A site built from loops poses an awkward chemical problem. Prolines offer small nonpolar faces, charged side chains lie close by, and exposed backbone groups give up hydrogen bonds to water when they are covered. An 85-residue minibinder faced such a surface on the enamine deaminase RidA from Pseudomonadota.

Target sequence: MKTIRSPRVAEAPPQTWSNMKVVNGYFHIAGMTGSGPKGEHPGDDMYIQAKSIFQKFKDLLEAAGGKMNDIMSITVYVTNLDENTEVWRARREFFTGDFPCSTLIEVKRVGSPQASPPLKVEINATGVIGAGG

Starting binder: SNSKKDYSKLILTDELMEKLAKKYEEKLKKGEAVIIPLKDVIKTDFDFTLEIVRESYDENKSLIFFMIKDKKGNIILHQQIMVPN

Folding the sequences together gives this model.
């Protein structure tokens, strides 16, 4: 099993989590938030936060030798379902053709409990390296 | 209370993180953590610690992690910089 790191995506602190694992072509990307590589708050905007997350998926997949269309499924956690179409707007900038499966769930809080203002969206991803053709 | 604590003022600048990484370079390269009161590094009333740890990233670069922790050891904020070996 390989741990994937990208120089464009901040690593987790020691003894907390890994951003991406790959085994036998199967991958799992941990729940990503919009925060920047130095811990910068992404701004209080659902679209901008989702766009940052999808960019992190792209960077991690490229580091693993894959591409965005290799994603089979995402789970989208939002703090306000009324803003979900902003996540769709960001998603359309990163996927073409056959879009991944998607689960959408409203939760009270995502990401770091210390973020101020609180983060709005967190997304994970699973798939198979090379499955997108 | 459910007050929203704003920890954004505790974010370390790039200049300060680079200065700390250089100041403690010998200790960090030996694999030793640096643990100091946060008030010794920035102006704050919080009784937090700053823990600094270095990890190898690849043959040319290392990561320096900066973790602000409360008295219970909870990570309040964490930042990182990439430095040459």
């Amino acid at each position: 099993m390989k741990t994937i790191r990208s120089p464009r995506v901040a690593e987790a602190p020691p003894q907390t989590w890994s951003n991406m694992k790959v085994v036998n072509g199967y991958f799992h990307i941990a729940g990503m938030t919009g925060s920047g590589p130095k811990g910068e708050h992404p701004g209080d905007d659902m679209y901008i936060q989702a766009k940052s997350i999808f960019q992190k998926f792209k960077d991690l997949l490229e580091a693993a030798g894959g591409k965005m269309n290799d994603i089979m499924s995402i789970t989208v956690y939002v703090t306000n379902l009324d803003e979900n179409t902003e996540v769709w707007r960001a998603r359309r900038e990163f996927f073409t053709g056959d879009f991944p499966c998607s689960t959408l769930i409203e939760v009270k809080r995502v990401g770091s409990p210390q973020a101020s203002p609180p983060l709005k969206v967190e997304i994970n991803a699973t798939g198979v390296i090379g499955a997108g053709g | 209370s459910n007050s929203k604590k704003d920890y954004s003022k505790l974010i370390l600048t790039d200049e300060l993180m680079e200065k700390l990484a250089k100041k403690y370079e010998e200790k960090l390269k030996k694999g030793e953590a640096v643990i100091i009161p946060l008030k010794d590094v920035i102006k704050t009333d919080f009784d937090f610690t700053l823990e600094i740890v270095r990890e190898s990233y690849d043959e040319n670069k290392s990561l320096i992690f900066f973790m602000i922790k409360d008295k219970k050891g909870n990570i309040i904020l964490h930042q990182q910089i990439m430095v040459p070996n």

Nothing was measured in a laboratory: every structure was predicted, and every effect was judged by a computed interface score.

In the starting model, binder strand residues Y57, L63, F65, H78 and Q80 lay along the target stretch from R5 to P14. Elsewhere, binder Y7 rested on target Q114, and binder D14 formed a salt bridge with target K38. Each variant was made from, and compared with, the working design, meaning the best binder so far. All mutations were in the binder.

## Variant 1: I75R

I75R was predicted to be harmful. The loop isoleucine had rested against target P13, and with arginine the binder could not be placed reliably. A charged side chain was probably a poor substitute against the nonpolar proline ring.

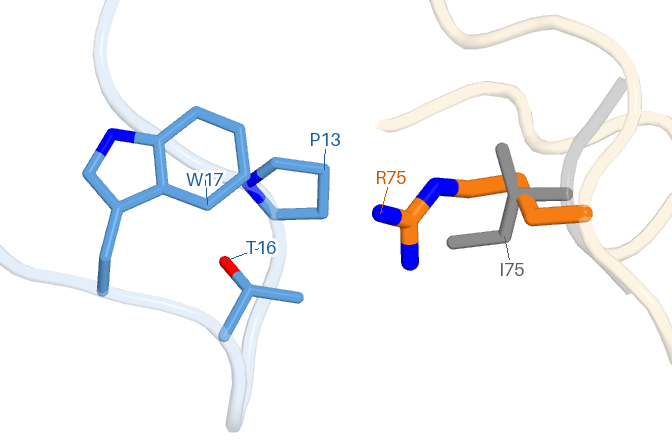
I75R is shown with the old side chain in gray, the new one in orange, and target P13, T16 and W17 in blue. Here and below, any dashes link polar atoms that lie close in one sampled model; the text counts only contacts that most of the models share.

## Variant 2: I76Q

I76Q left the score essentially unchanged and was not kept. Both side chains, on the binder's fourth strand, only grazed target Q114, so the added amide found no firm partner.

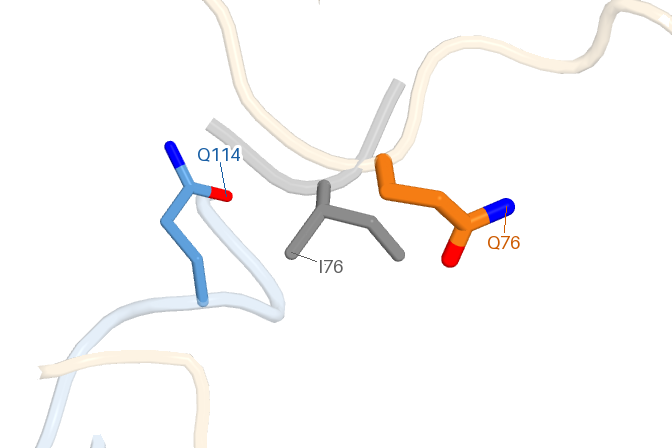
I76Q is shown beside target Q114.

## Variant 3: I76V+Q79E

The pair I76V+Q79E was inferior by the score. Binder I76 and Q79, both on the fourth strand, had only brushed target Q114 and K38, respectively, yet the variant had no dependable binding arrangement. Such faint contacts did not explain the loss, and neither mutation could be singled out.

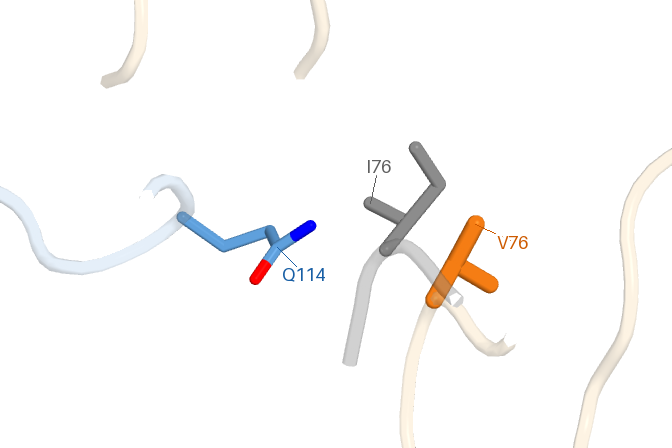
I76V is shown near target Q114.

## Variant 4: E55L

E55L was predicted to be harmless, but offered no gain and was set aside. Leucine lay against target P14 from the second strand just as glutamate had, while binder F65 picked up a contact with target A12. The proline apparently needed no charge from this neighbor.

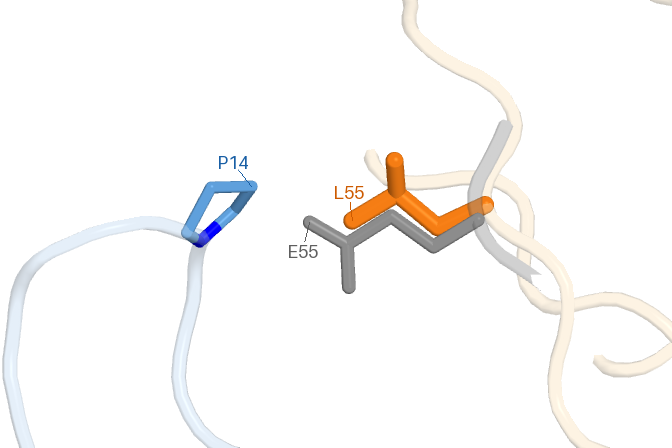
E55L is shown next to target P14.

## Variant 5: L63N+Q79D

L63N+Q79D was computed to be strongly unfavorable. Binder L63, on the third strand, had leaned on target E11, and binder Q79 had skimmed target K38; afterward, no credible complex emerged. Losing the leucine's nonpolar surface may have mattered, but an acid at position 79 had also accompanied the loss in variant 3.

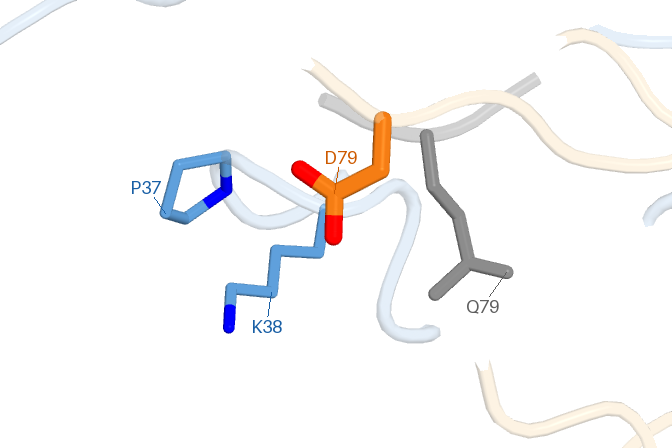
Q79D is shown with target P37 and K38.

## Variant 6: F65I

By the score, F65I was far inferior. The third-strand phenylalanine had spanned target E11, P13 and P14, whereas isoleucine left the binder's placement uncertain. Aromatic faces stack well against proline rings, and a smaller, branched side chain probably could not cover the same surface, however hydrophobic it was.

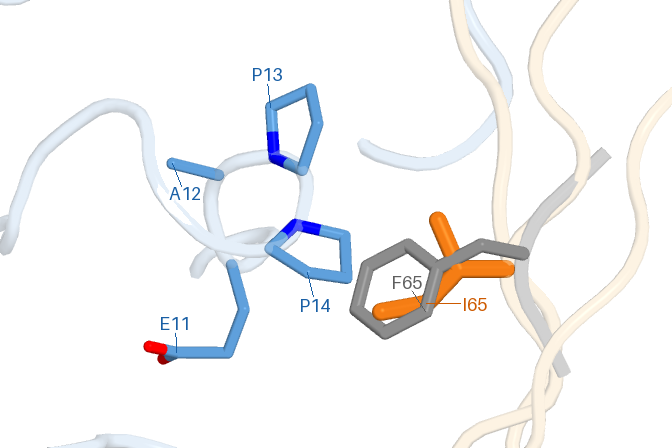
F65I is shown alongside target E11, A12, P13 and P14.

## Variant 7: L16E+H78Y

L16E+H78Y was computed to be neutral, and neither mutation was retained. Position 16, in the binder's first helix, made no persistent target contact in either form. At position 78, tyrosine preserved histidine's packing against target P13, one ring replacing another. Binder K4 also came near the like-charged target R109.

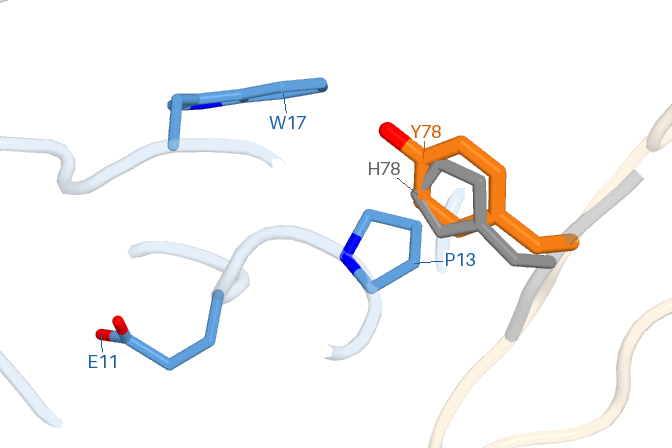
H78Y is shown with target E11, P13 and W17.

## Variant 8: L77K

L77K made no appreciable difference to the score and was dropped. This fourth-strand position exchanged a glancing contact with target Q114 for one with target G39, suggesting that it was peripheral enough to tolerate a charge.

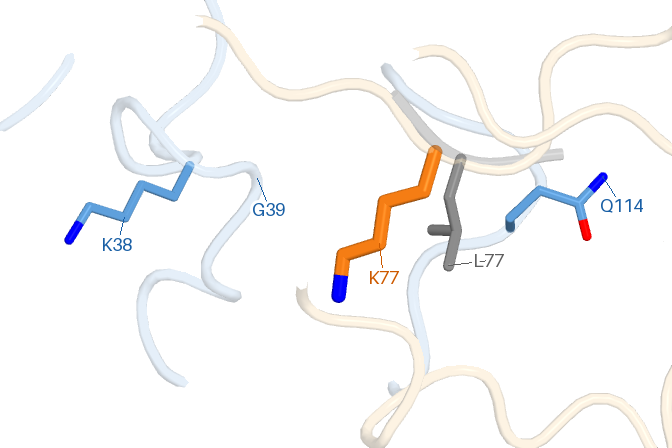
L77K is shown near target K38, G39 and Q114.

## Variant 9: F65V+H78Y

Together, F65V+H78Y were predicted to be very harmful. Both original rings had touched target P13, and the variant could not be positioned with confidence. Since H78Y had been tolerated in variant 7 and F65I alone had been costly, the loss of phenylalanine was the likelier cause.

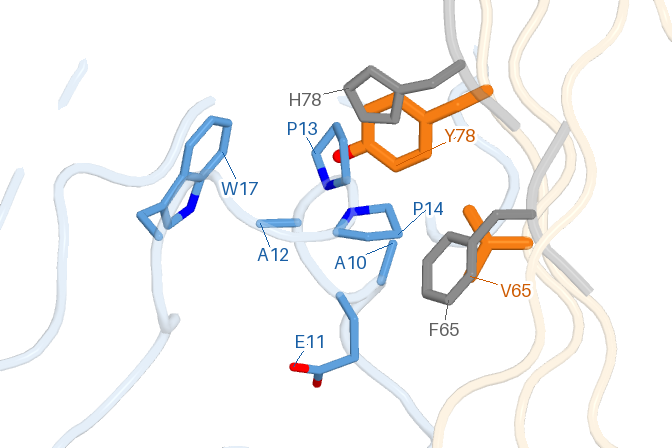
F65V and H78Y are shown with target A10 through P14 and W17.

## Variant 10: K5T

K5T was predicted to be harmless, with no benefit to carry forward. The loop lysine's marginal contact with target S116 disappeared, while binder S56 gained a backbone hydrogen bond to target R5. The lysine seemed to contribute little in this arrangement.

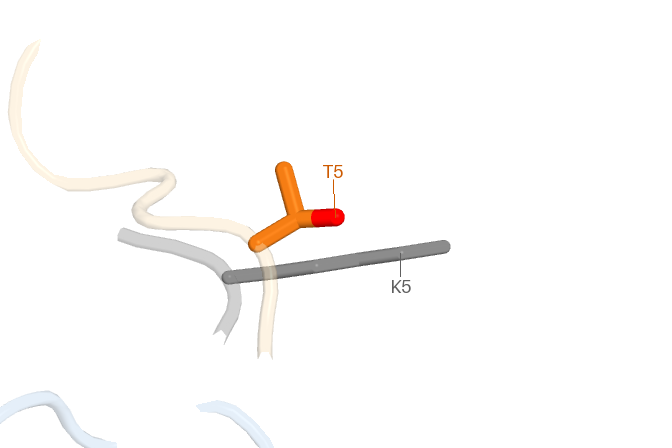
K5T is shown with no target residue close enough to be drawn.

## Variant 11: D6Q+Q80L

D6Q+Q80L proved far inferior by the score, and no reliable complex was modelled. Binder D6, in a loop, had scarcely reached target S116, but binder Q80 had packed against target A10 and hydrogen-bonded to the backbone of target E11. A leucine side chain cannot make that bond, which made Q80L the stronger suspect, although it was not tested alone.

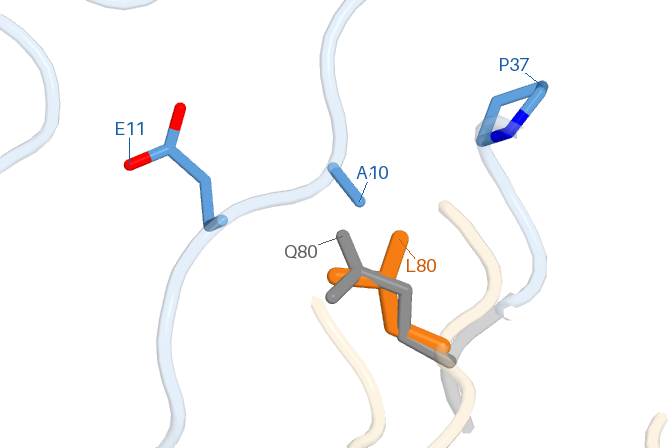
Q80L is shown beside target A10, E11 and P37.

## Variant 12: Y7W+I11N

Y7W+I11N was computed to be strongly favorable and became the working design. Where binder Y7 had simply rested on target Q114, tryptophan lay against target H41, A115 and S116. It also hydrogen-bonded to the backbone of target Q114, and its own backbone paired with that of target S116. Binder I11 had lacked a steady contact, whereas asparagine met target E40 and hydrogen-bonded to the backbone of target H41.

The binder shifted as well: its S8 reached target H41, its N74 reached target Q114, and its D14 approached the like-charged target E40, while its F65 left target E11 and P13. Both new loop residues combined packing with a polar group able to engage exposed backbone, a plausible source of the gain, but their shares could not be separated.

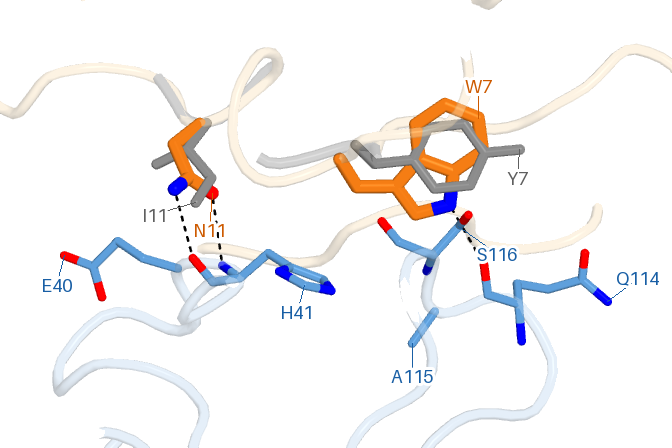
Y7W and I11N are shown with target E40, H41, Q114, A115 and S116, the old binder overlaid on the new pose.

## Variant 13: W7K+S8N

Against the new working design, W7K+S8N was inferior by the score. Lysine kept none of tryptophan's contacts, and binder position 8 moved from target H41 to target S116. Binder F65 regained target E11 and P13, but this apparently did not compensate for the packing and hydrogen bonds lost around the mutated loop.

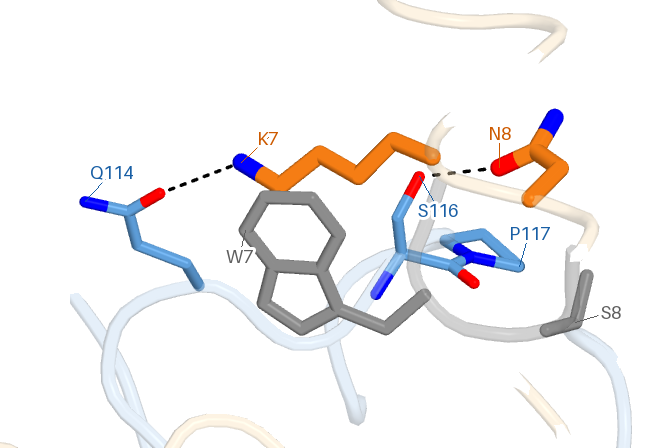
W7K and S8N are shown with target Q114, S116 and P117, the old binder overlaid on the new pose.

## Variant 14: Y57W

Y57W scored about level with the working design and was not adopted. On the second strand, tryptophan preserved the packing and backbone hydrogen bond with target R5 and extended over target S6, P7 and E11. The wider footprint brought no predicted advantage, for reasons the contacts did not reveal.

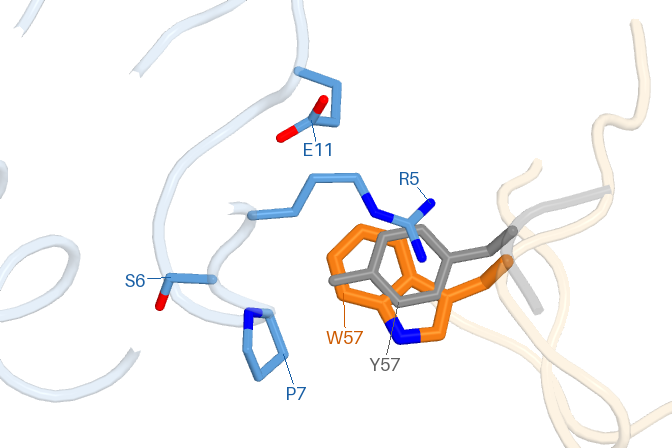
Y57W is shown alongside target R5, S6, P7 and E11.

## Variant 15: Q79T+Q80W

Q79T+Q80W was predicted to be severely harmful. In the working design, binder Q79 lay across target K38, G39 and E40, while binder Q80 linked two target loops by hydrogen bonds to the backbones of E11 and K38. The variant had no trustworthy placement. Threonine may have been too short, or tryptophan too bulky to stand in for the bridging amide.

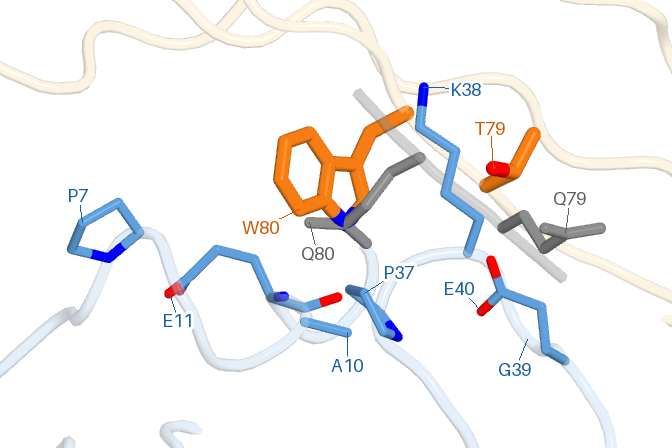
Q79T and Q80W are shown with target P7, A10, E11 and P37 through E40.

## Variant 16: W7Y+N11K

The combination W7Y+N11K was computed to be highly unfavorable. Tyrosine fell back to packing against target Q114 alone, and lysine only grazed target E40, losing asparagine's bond to the backbone of target H41. The binder shifted, and its S8 also left target H41. An opposite charge near the glutamate seemed no replacement for the lost interactions.

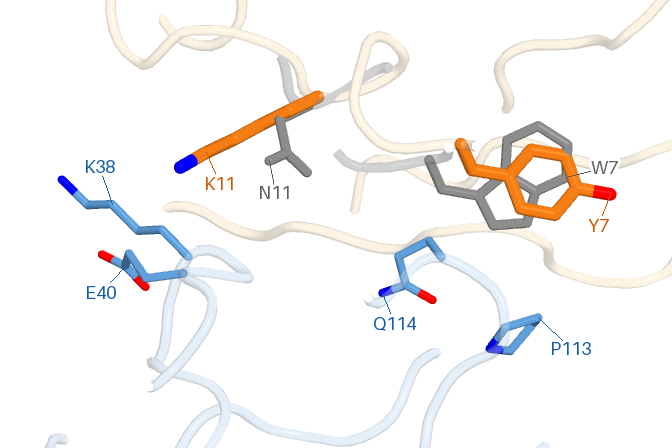
W7Y and N11K are shown with target K38, E40, P113 and Q114, the old binder overlaid on the new pose.

## Variant 17: E55R+N74Y

By the score, E55R+N74Y was inferior. Binder position 55 still touched target P14, and binder loop position 74 still touched target Q114. The contacts therefore offered no explanation, and either mutation could have been responsible.

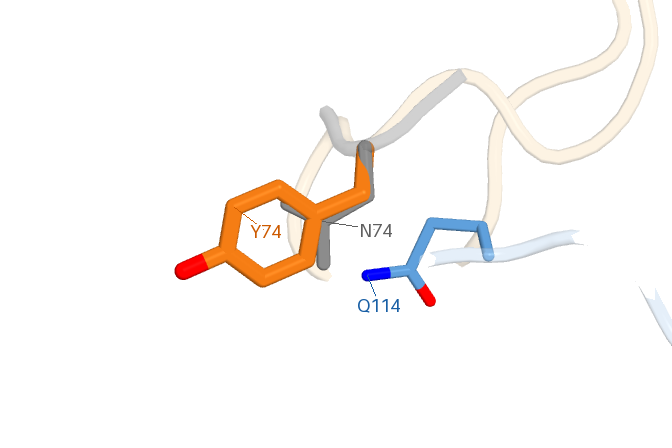
N74Y is shown next to target Q114.

## Variant 18: H78R

H78R was predicted to be helpful and joined the working design. Arginine maintained the fourth strand's contact with target P13 and added a hydrogen bond to the backbone of target E11. Binder Q80 gained packing against target K38, while binder E55 left target P14. Arginine's length probably let it lie along the proline and still reach a backbone carbonyl, a bond that neither histidine nor tyrosine had made.

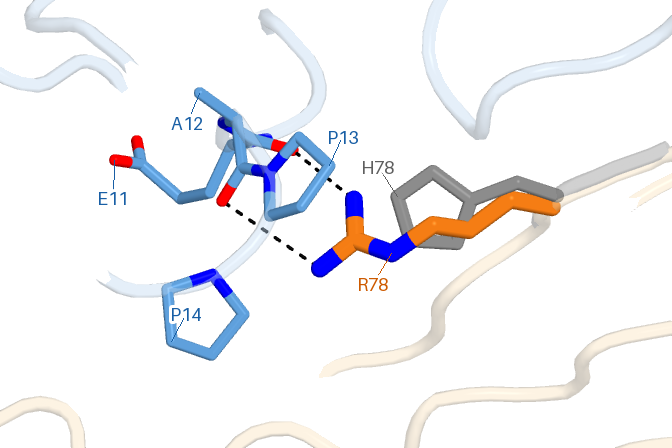
H78R is shown beside target E11, A12, P13 and P14.

## Variant 19: W7Q+R78Y

W7Q+R78Y was far inferior by the score. Glutamine still touched and hydrogen-bonded to target S116, but lost target H41, Q114 and A115. Tyrosine stayed against target P13 without arginine's bond to the backbone of target E11. Both losses plausibly contributed, despite added packing by binder E55 and F65.

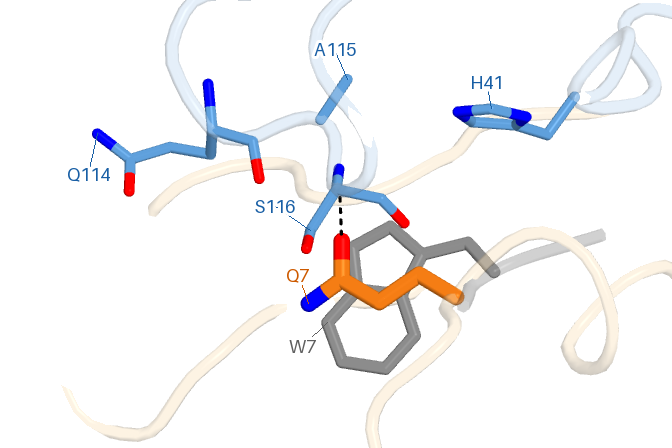
W7Q is shown with target H41, Q114, A115 and S116.

## The resulting design

The best design overall was variant 18, which carried Y7W+I11N+H78R and was far superior to the starting binder by the score.

Final binder: SNSKKDWSKLNLTDELMEKLAKKYEEKLKKGEAVIIPLKDVIKTDFDFTLEIVRESYDENKSLIFFMIKDKKGNIILRQQIMVPN

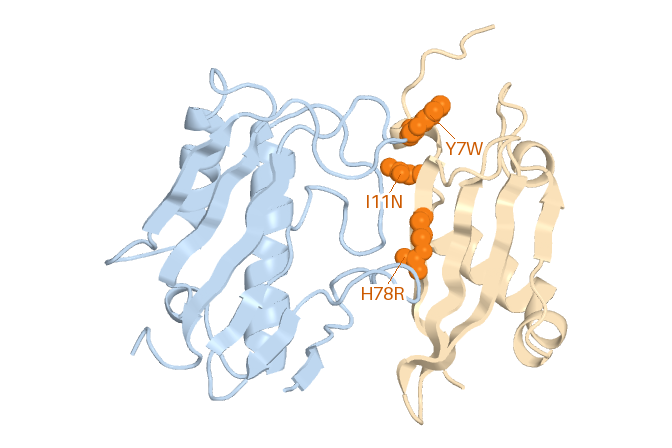
The whole final complex is shown with the target in pale blue, the binder in pale orange, and side chains that differ from the start as orange spheres.

The predictions favored side chains that could both lie against this target's loops and hydrogen-bond to their backbone. In the binder's loop, that meant tryptophan at position 7, facing target H41 and Q114 through S116, together with asparagine at 11, facing target E40 and H41. On the fourth strand, it meant arginine at 78 and glutamine at 80, both bonded to the backbone of target E11, with glutamine at 79 covering target K38 through E40. Binder L63, the salt bridge from binder D14 to target K38, and either tyrosine or tryptophan at binder position 57 accompanied this core.

The predictions disfavored replacing binder F65 with a small branched residue or binder I75 with arginine, at least in the starting arrangement. Variants that removed binder W7, L63 or Q80, or put an acid at position 79, also fared poorly, although each carried a second mutation. Changes at the fringe were often neutral, as was extra coverage alone; the predicted gains came where close packing was joined by new side-chain hydrogen bonds to the target's backbone.